# Reshaping a nanobody against a VapC toxin

The starting design is a 120-residue nanobody whose three CDR loops sit against a partly helical face of a VapC family toxin from Tetrasphaera, part of a type II toxin-antitoxin system.

Target: MIVDTSALIAILLDESEGAKFSRLIEGDPAPKVSAGTYLETGIVFDARSGGLPGDLDTVLIDHGVSVVAMTAGHAALARAAYGWFGKGTGHPGRLNFGDCLSCALAIDASEPLLFTGEDFRHTDVRDARVEARPG

Starting binder: QVQLQESGGGLVQPGGSLRLSCAASGSIGRILIQGWYRQTPGNQRELVATIFIGGVTSYADSLKGRFTISRENAENTVYLQMNSLKPEDTAIYYCKYALLLPNGLYAEYWGQGTQVTVSS

The predicted pose of the binder on its target:
């Protein structure tokens, strides 16, 4: 499965969904995060008061999550997703920059994405919250 | 270069059906998204339907399930099945492709449009 920023933040901040997400990742044989998602999450979390720069990396290591390089194909997919769901197109969904990186990896790898909320419902992304087994 | 060719438009009675098709030719690389738009005189193009590389579809709310987007992967062709047509569906219909070209660059292409006329 592919792990979005929103799922990592839920685990890092011990939110109500965090325990469920941790179990879902643990049940997956090869969980992955985009390098762009890793960078975004790291920047946001390292800037928090009282945060330790290693906390994200500890979560990734403990869950066996690998960081996956962003390819030209991922960038094109992310750009297409951002442009086609933008303001003025009539499309209801709006992905931010980070959403597009997770979306692109999930679509390219043909794997479900683990996330919170409904931001990905208008994309080709499969929802790991309904497809994956709890670990 | 990439060219898109729409077909299947024409004149139809209210309640009738049409099937539009749009075939891509040339050095298209990888198809990321395909979509259909329509335009009436004096208005901007509006999105009708989209289909993503993995097959997920989305539709404009105003169409209320009367239209179905589909594709033929082997032939680089996208379709729009239009059922229960109404006079307000009269428009020029355009296909649009989003591509990852063989050189690794992103590109978007439009078809030239096909007229659909629903006459009472």
């Amino acid at each position: 499965m592919i792990v979005d920023t929103s799922a990592l933040i839920a685990i890092l901040l011990d939110e109500s969904e965090g325990a469920k997400f941790s179990r879902l990742i643990e049940g997956d044989p090869a969980p992955k995060v985009s390098a762009g998602t890793y960078l975004e999450t790291g920047i946001v979390f390292d800037a928090r008061s009282g945060g330790l720069p290693g906390d994200l990396d500890t979560v990734l290591i403990d869950h066996g999550v690998s960081v996956v390089a962003m390819t030209a194909g991922h960038a094109a997919l992310a750009r297409a997703a951002y442009g086609w769901f933008g303001k003025g197109t009539g499309h209801p969904g709006r992905l931010n920059f980070g959403d597009c990186l997770s979306c692109a990896l999930a679509i390219d790898a043909s794997e479900p994405l683990l996330f919170t909320g409904e931001d990905f419902r208008h994309t080709d992304v499969r929802d790991a919250r309904v497809e994956a087994r709890p670990g | 270069q990439v060219q898109l060719q729409e077909s299947g438009g024409g004149l139809v009675q209210p309640g009738g059906s049409l099937r539009l098709s749009c075939a891509a030719s040339g050095s298209i690389g990888r198809i990321l998204i395909q979509g259909w738009y329509r335009q009436t005189p004096g208005n901007q193009r509006e999105l009708v339907a989209t289909i993503f590389i993995g097959g997920v579809t989305s539709y404009a709310d105003s169409l209320k399930g009367r239209f179905t987007i589909s594709r033929e992967n082997a032939e680089n062709t996208v379709y729009l099945q239009m059922n229960s047509l109404k006079p307000e569906d009269t428009a020029i219909y355009y296909c649009k492709y989003a591509l990852l070209l063989p050189n690794g660059l992103y590109a978007e292409y439009w078809g030239q449009g096909t007229q659909v006329t629903v006459s009472s």

CDR1 and CDR3 lie along the target helix bearing Ala76, Ala80 and Trp84, while CDR2 reaches the target loop around Asp124. Numbering is sequential along each chain, with no antibody scheme. Every structure and outcome here is computed, not measured. Each mutant is built on the best design so far, the working design, and compared with it.

## CDR1 and the target helix

Q: The binder's Arg30 forms a salt bridge with target Asp108, Ile33 rests on target Ala80 and Trp84, and Tyr106 on target Arg79 and Ala80. Does p.Arg30Asp/p.Ile33Met/p.Tyr106Glu make a worse binder?

A: Yes, it is predicted to bind worse, with no reliable pose. Asp30 could repel the aspartate that arginine attracted, but the three substitutions cannot be judged separately.

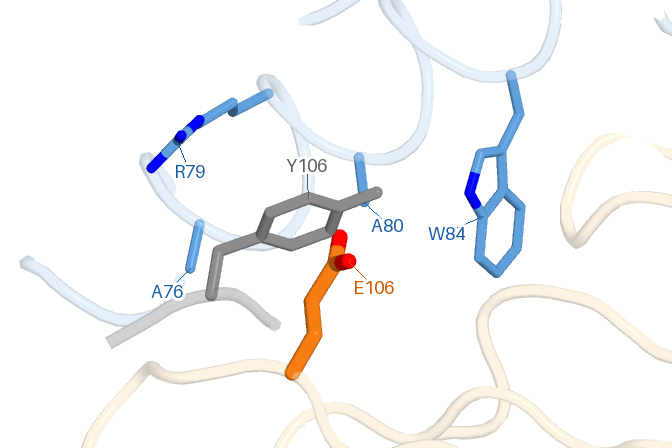
The p.Tyr106Glu site by target Ala76, Arg79, Ala80 and Trp84, with the old side chain gray, the new one orange and target residues blue. Each close-up shows one of several predicted models, with close polar atoms joined by dashes; a bond that most other predictions lack is treated as absent in the text.

Q: The binder's Gly35 only grazes target Trp84. What does p.Gly35Trp do to affinity?

A: It reduces predicted affinity, and the complex becomes uncertain. There is probably no room for an indole ring where glycine had just a hydrogen.

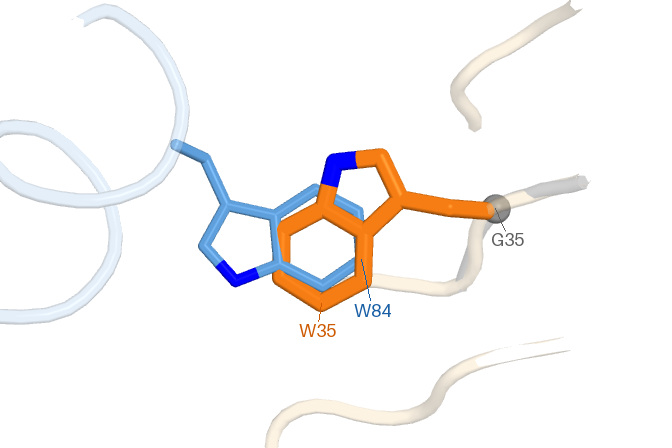
The p.Gly35Trp mutant laid onto the earlier pose, beside target Trp84.

## Side chains of CDR2 and CDR3

Q: The binder's Phe52 lies against target Phe85, Thr123 and Asp124. Does p.Phe52Gly bind more tightly?

A: No, modelled binding is weaker, and no convincing pose emerges. Removing the ring likely leaves a gap in the nonpolar packing.

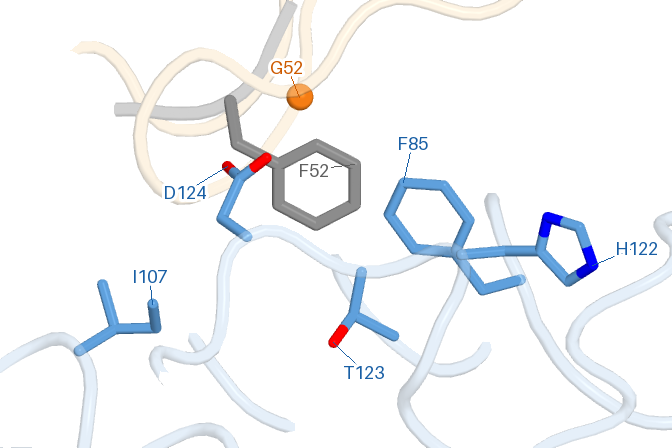
The p.Phe52Gly site with target Phe85, Thr123 and Asp124.

Q: The binder's Tyr106 covers target Arg79 and Ala80. Is binding enhanced by p.Tyr106Ile?

A: No, the prediction is diminished binding, without a dependable pose. Isoleucine is short and branches next to the backbone, so it may fail to reach along the helix.

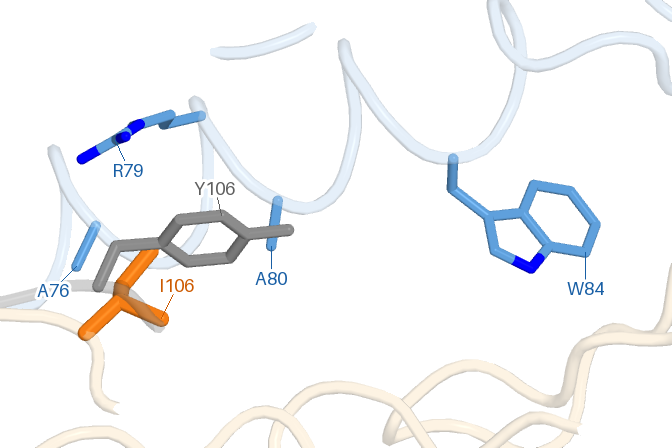
The p.Tyr106Ile site with target Ala76, Arg79, Ala80 and Trp84.

Q: The binder's Val56 touches target Thr123 and Asp124, with a backbone hydrogen bond to the latter. Is p.Val56Ala harmful or helpful?

A: Neither, by prediction, so valine stays. Alanine gives up Thr123 but keeps both interactions with Asp124, suggesting that the extra methyl groups add little in this pose.

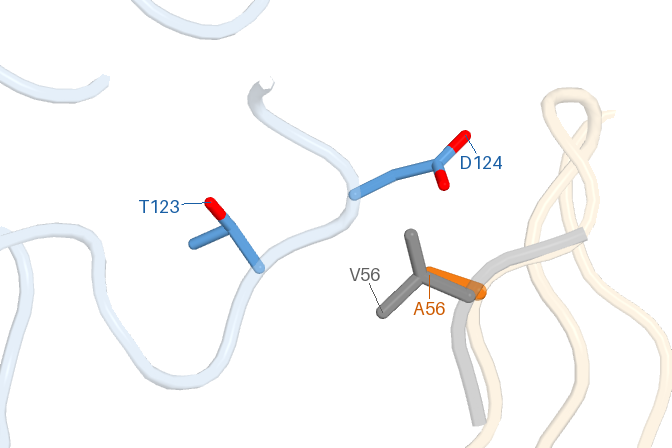
The p.Val56Ala site with target Thr123 and Asp124.

Q: The binder's Ser58 hydrogen-bonds to target His91. Is p.Ser58Ala a worse binder than the working design?

A: No, it is expected to bind better, and becomes the working design. Ala58 nestles against target Phe85 and Thr123. The binder's Leu47 and Thr50 also reach Phe85, and its Thr57 pairs backbones with target Asp124, although Phe52 and Val56 stop leaning on that aspartate. Losing the hydroxyl seems to let CDR2 settle onto a nonpolar patch.

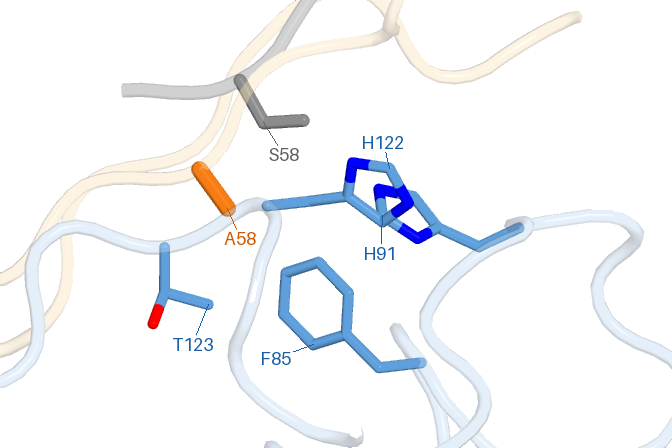
The p.Ser58Ala site with target Phe85, His91, His122 and Thr123.

Q: Back at the binder's Tyr106, over target Arg79 and Ala80, what does p.Tyr106Met do to affinity?

A: It raises computed affinity, and is carried forward. Met106 keeps both contacts and adds target Ala76. The binder's Ile33 gains target Ala81, Leu100 gains target Gly73, and Phe52 takes over target Leu77 from Ile53. A long, flexible, nonpolar chain may follow the helix better than tyrosine's ring or isoleucine's branch.

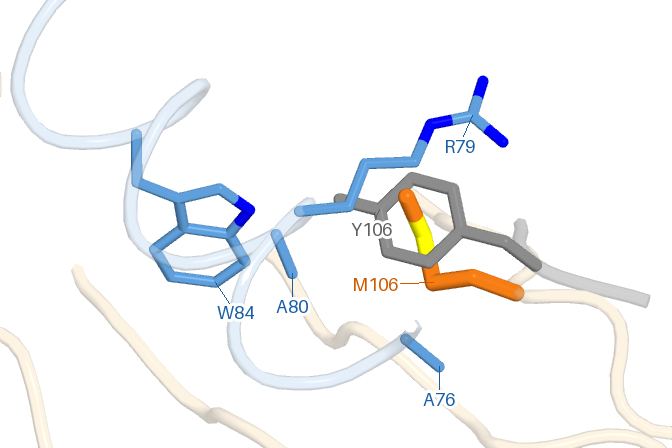
The p.Tyr106Met site with target Ala76, Arg79, Ala80 and Trp84.

## Around target Leu77, Phe85 and Ile107

Q: The binder's Phe52 now sits among target Leu77, Phe85 and Ile107, Thr57 hydrogen-bonds to target Asp124, and Gly104 brushes target Ala72 and Ala76. Does p.Phe52His/p.Thr57Ser/p.Gly104Ser bind more tightly?

A: No, predicted binding is far weaker, with no trustworthy pose. A polar histidine in that greasy pocket is a plausible cause, though either serine could contribute.

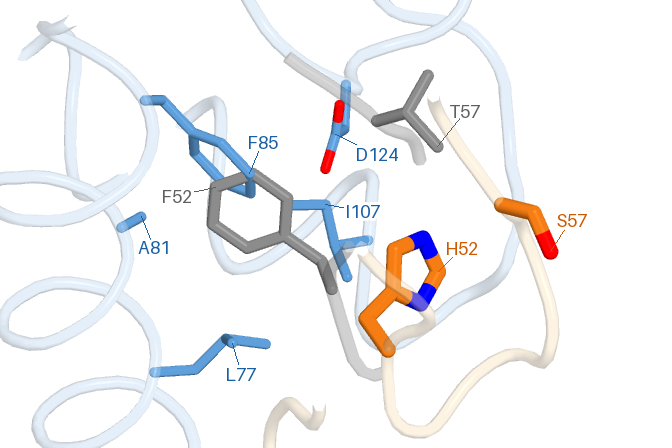
The p.Phe52His/p.Thr57Ser sites with target Leu77, Phe85, Ile107 and Asp124.

Q: With the binder's Phe52 in that same pocket, is binding enhanced by p.Phe52Ser alone?

A: No, it is greatly diminished in the model, which cannot place the binder with confidence. Together with glycine and histidine, this suggests that the pocket needs both bulk and hydrophobicity.

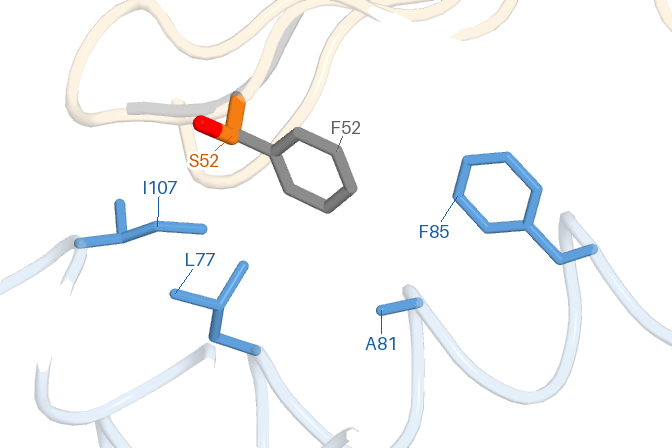
The p.Phe52Ser mutant laid onto the earlier pose, with target Leu77, Ala81, Phe85 and Ile107.

## Target Trp84 and its surroundings

Q: The binder's Gln34 makes only glancing contact with target Trp84. Is p.Gln34Ala harmful or helpful?

A: Helpful, the prediction says, and it joins the working design. Ala34 is just as marginal to the interface, and the binder's Arg30 loses its salt bridge to target Asp108. The contacts do not explain the gain.

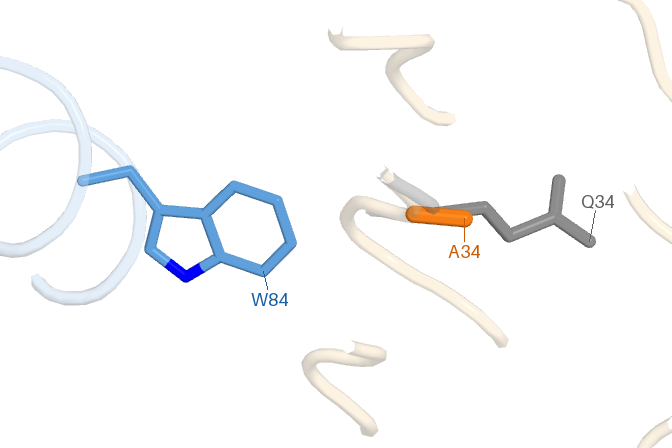
The p.Gln34Ala site beside target Trp84.

Q: The binder's Ile33 meets target Leu77, Ala80, Ala81 and Trp84, Gly54 has no lasting contact, and Thr57 bonds to target Asp124 through backbone and side chain. Does p.Ile33Met/p.Gly54Lys/p.Thr57Lys make a worse binder?

A: No, it is predicted to bind better, and all three are kept. Met33 adds target Phe85 to its contacts. Lys54 lies on target Ile107 and hydrogen-bonds to the backbone of target Asp108. Lys57 retains the backbone bonds but not the side-chain one, and the binder's Tyr37 leaves Trp84. Broader packing may help, but no single substitution can take credit, and Met33 also appeared in the weaker first mutant.

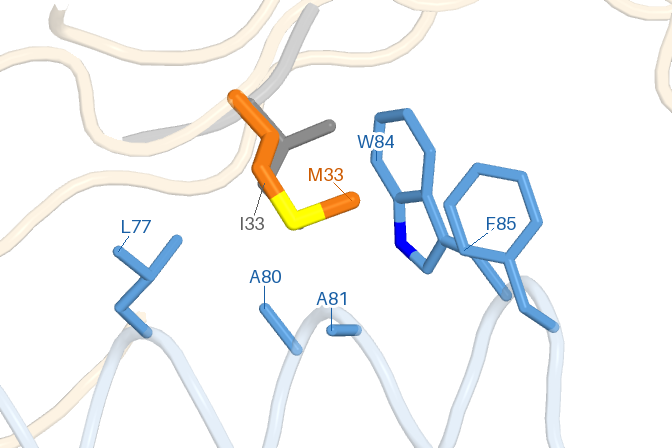
The p.Ile33Met site with target Leu77, Ala80, Ala81, Trp84 and Phe85.

Q: The binder's Lys96 lies against target Trp84. What does p.Lys96Asn do to affinity?

A: It sharply reduces modelled affinity. Asn96 holds no steady contact, the binder's Glu108 loses its hydrogen bond to Trp84, and Met33 slips off target Leu77 and Ala81. New binder contacts, Phe52 with target Ala81 and Asp61 with target Pro92, do not compensate. Lysine's long chain probably covers the indole in a way asparagine cannot.

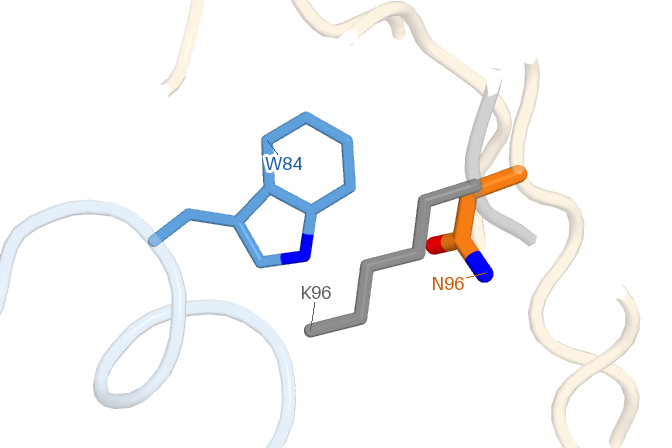
The p.Lys96Asn site beside target Trp84.

## The CDR2 strands

Q: The binder's Val56 now rests on target Ile107 and Val125. Does p.Val56Phe bind more tightly?

A: No, binding is expected to be much weaker. The ring adds target Ser110 and Asp124, but the binder's Lys57 loses one of its hydrogen bonds to Asp124. Since alanine was tolerated earlier, excess bulk probably disturbs the neighboring backbone.

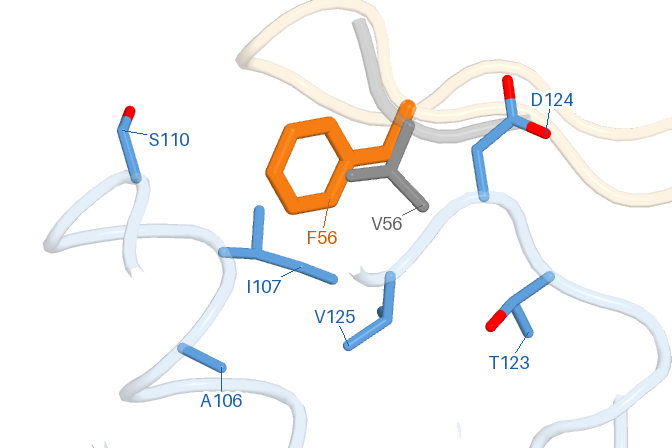
The p.Val56Phe site with target Ile107, Ser110, Asp124 and Val125.

Q: The binder's Thr50 touches target Trp84 and Phe85. Is binding enhanced by p.Thr50Leu?

A: No, computed binding is greatly diminished. Leu50 keeps only Trp84, and while the binder's Tyr37 regains that residue, Met106 loses target Ala76. The larger side chain may push the surfaces out of alignment.

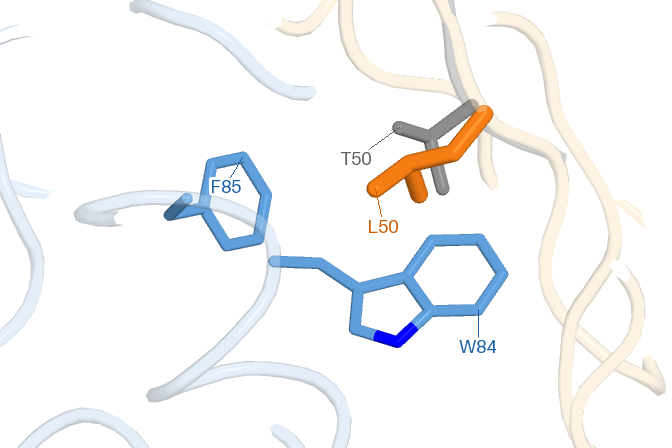
The p.Thr50Leu site with target Trp84 and Phe85.

## Along the target helix

Q: The binder's Tyr97 scarcely meets target Trp84. Is p.Tyr97Leu harmful or helpful?

A: Neither, as modelled, and tyrosine remains. Leucine is equally peripheral, so this side chain probably contributes little to the interface.

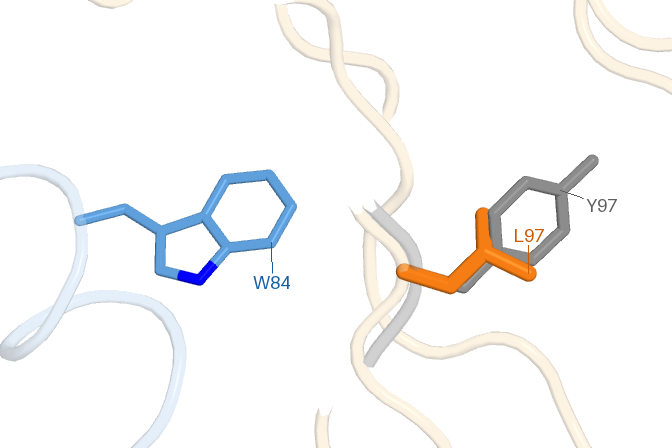
The p.Tyr97Leu site beside target Trp84.

Q: The binder's Met33 spans target Leu77, Ala80, Ala81, Trp84 and Phe85, Gly55 skims target Asp124, and Leu100 rests on target Gly73. Does p.Met33Phe/p.Gly55Glu/p.Leu100Glu make a worse binder?

A: Yes, it is predicted to bind far worse, and no credible pose forms. A rigid ring could crowd the helix, Glu55 could repel Asp124, and Glu100 replaces a nonpolar contact with charge. Any of these could be responsible.

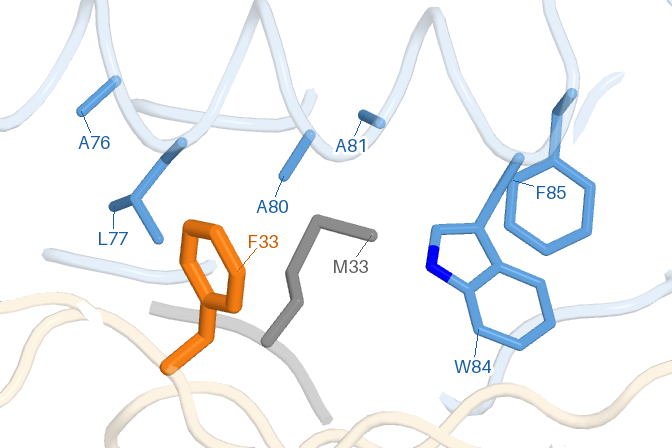
The p.Met33Phe site with target Leu77, Ala80, Ala81, Trp84 and Phe85.

## What this target wants

The best design overall is p.Ile33Met/p.Gln34Ala/p.Gly54Lys/p.Thr57Lys/p.Ser58Ala/p.Tyr106Met. It has a confidently modelled interface and is predicted to bind far better than the start.

Final binder: QVQLQESGGGLVQPGGSLRLSCAASGSIGRILMAGWYRQTPGNQRELVATIFIKGVKAYADSLKGRFTISRENAENTVYLQMNSLKPEDTAIYYCKYALLLPNGLMAEYWGQGTQVTVSS

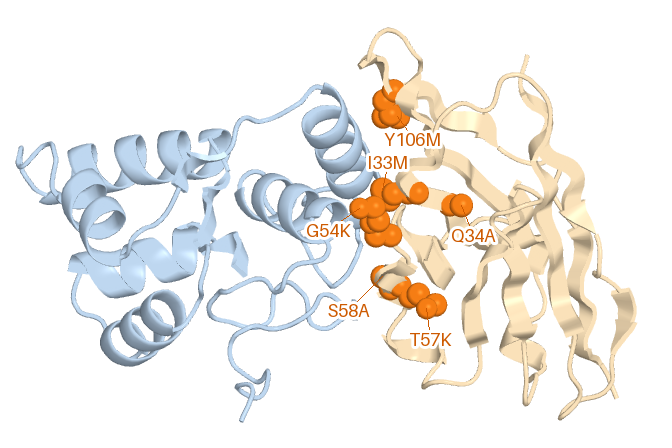
The final complex, with the target pale blue, the binder pale orange and side chains that differ from the start as orange spheres.

The predictions favor close, largely nonpolar coverage of the target surface from Ala76 to Phe85. On the binder, that means flexible methionine at 106, a large hydrophobic ring at 52, and compact residues at 35, 50 and 58. Target Trp84 is best served by the binder's long Lys96, with Glu108 supplying a hydrogen bond. Alanine is favored at binder position 34 for unclear reasons, while Met33, Lys54 and Lys57 are supported only as a set.

At the target's loop, the preferred model pairs the backbones of binder Lys57 and Tyr59 with target Asp124 and His122, and binder Asp61 forms a salt bridge with target Arg121. A small side chain at binder position 56 appears to preserve that arrangement.

The predictions argue against added bulk at binder positions 35, 50 and 56, small or polar residues at 52, isoleucine at 106 and asparagine at 96. Added acidic residues are suspect too, though they appear only in combinations.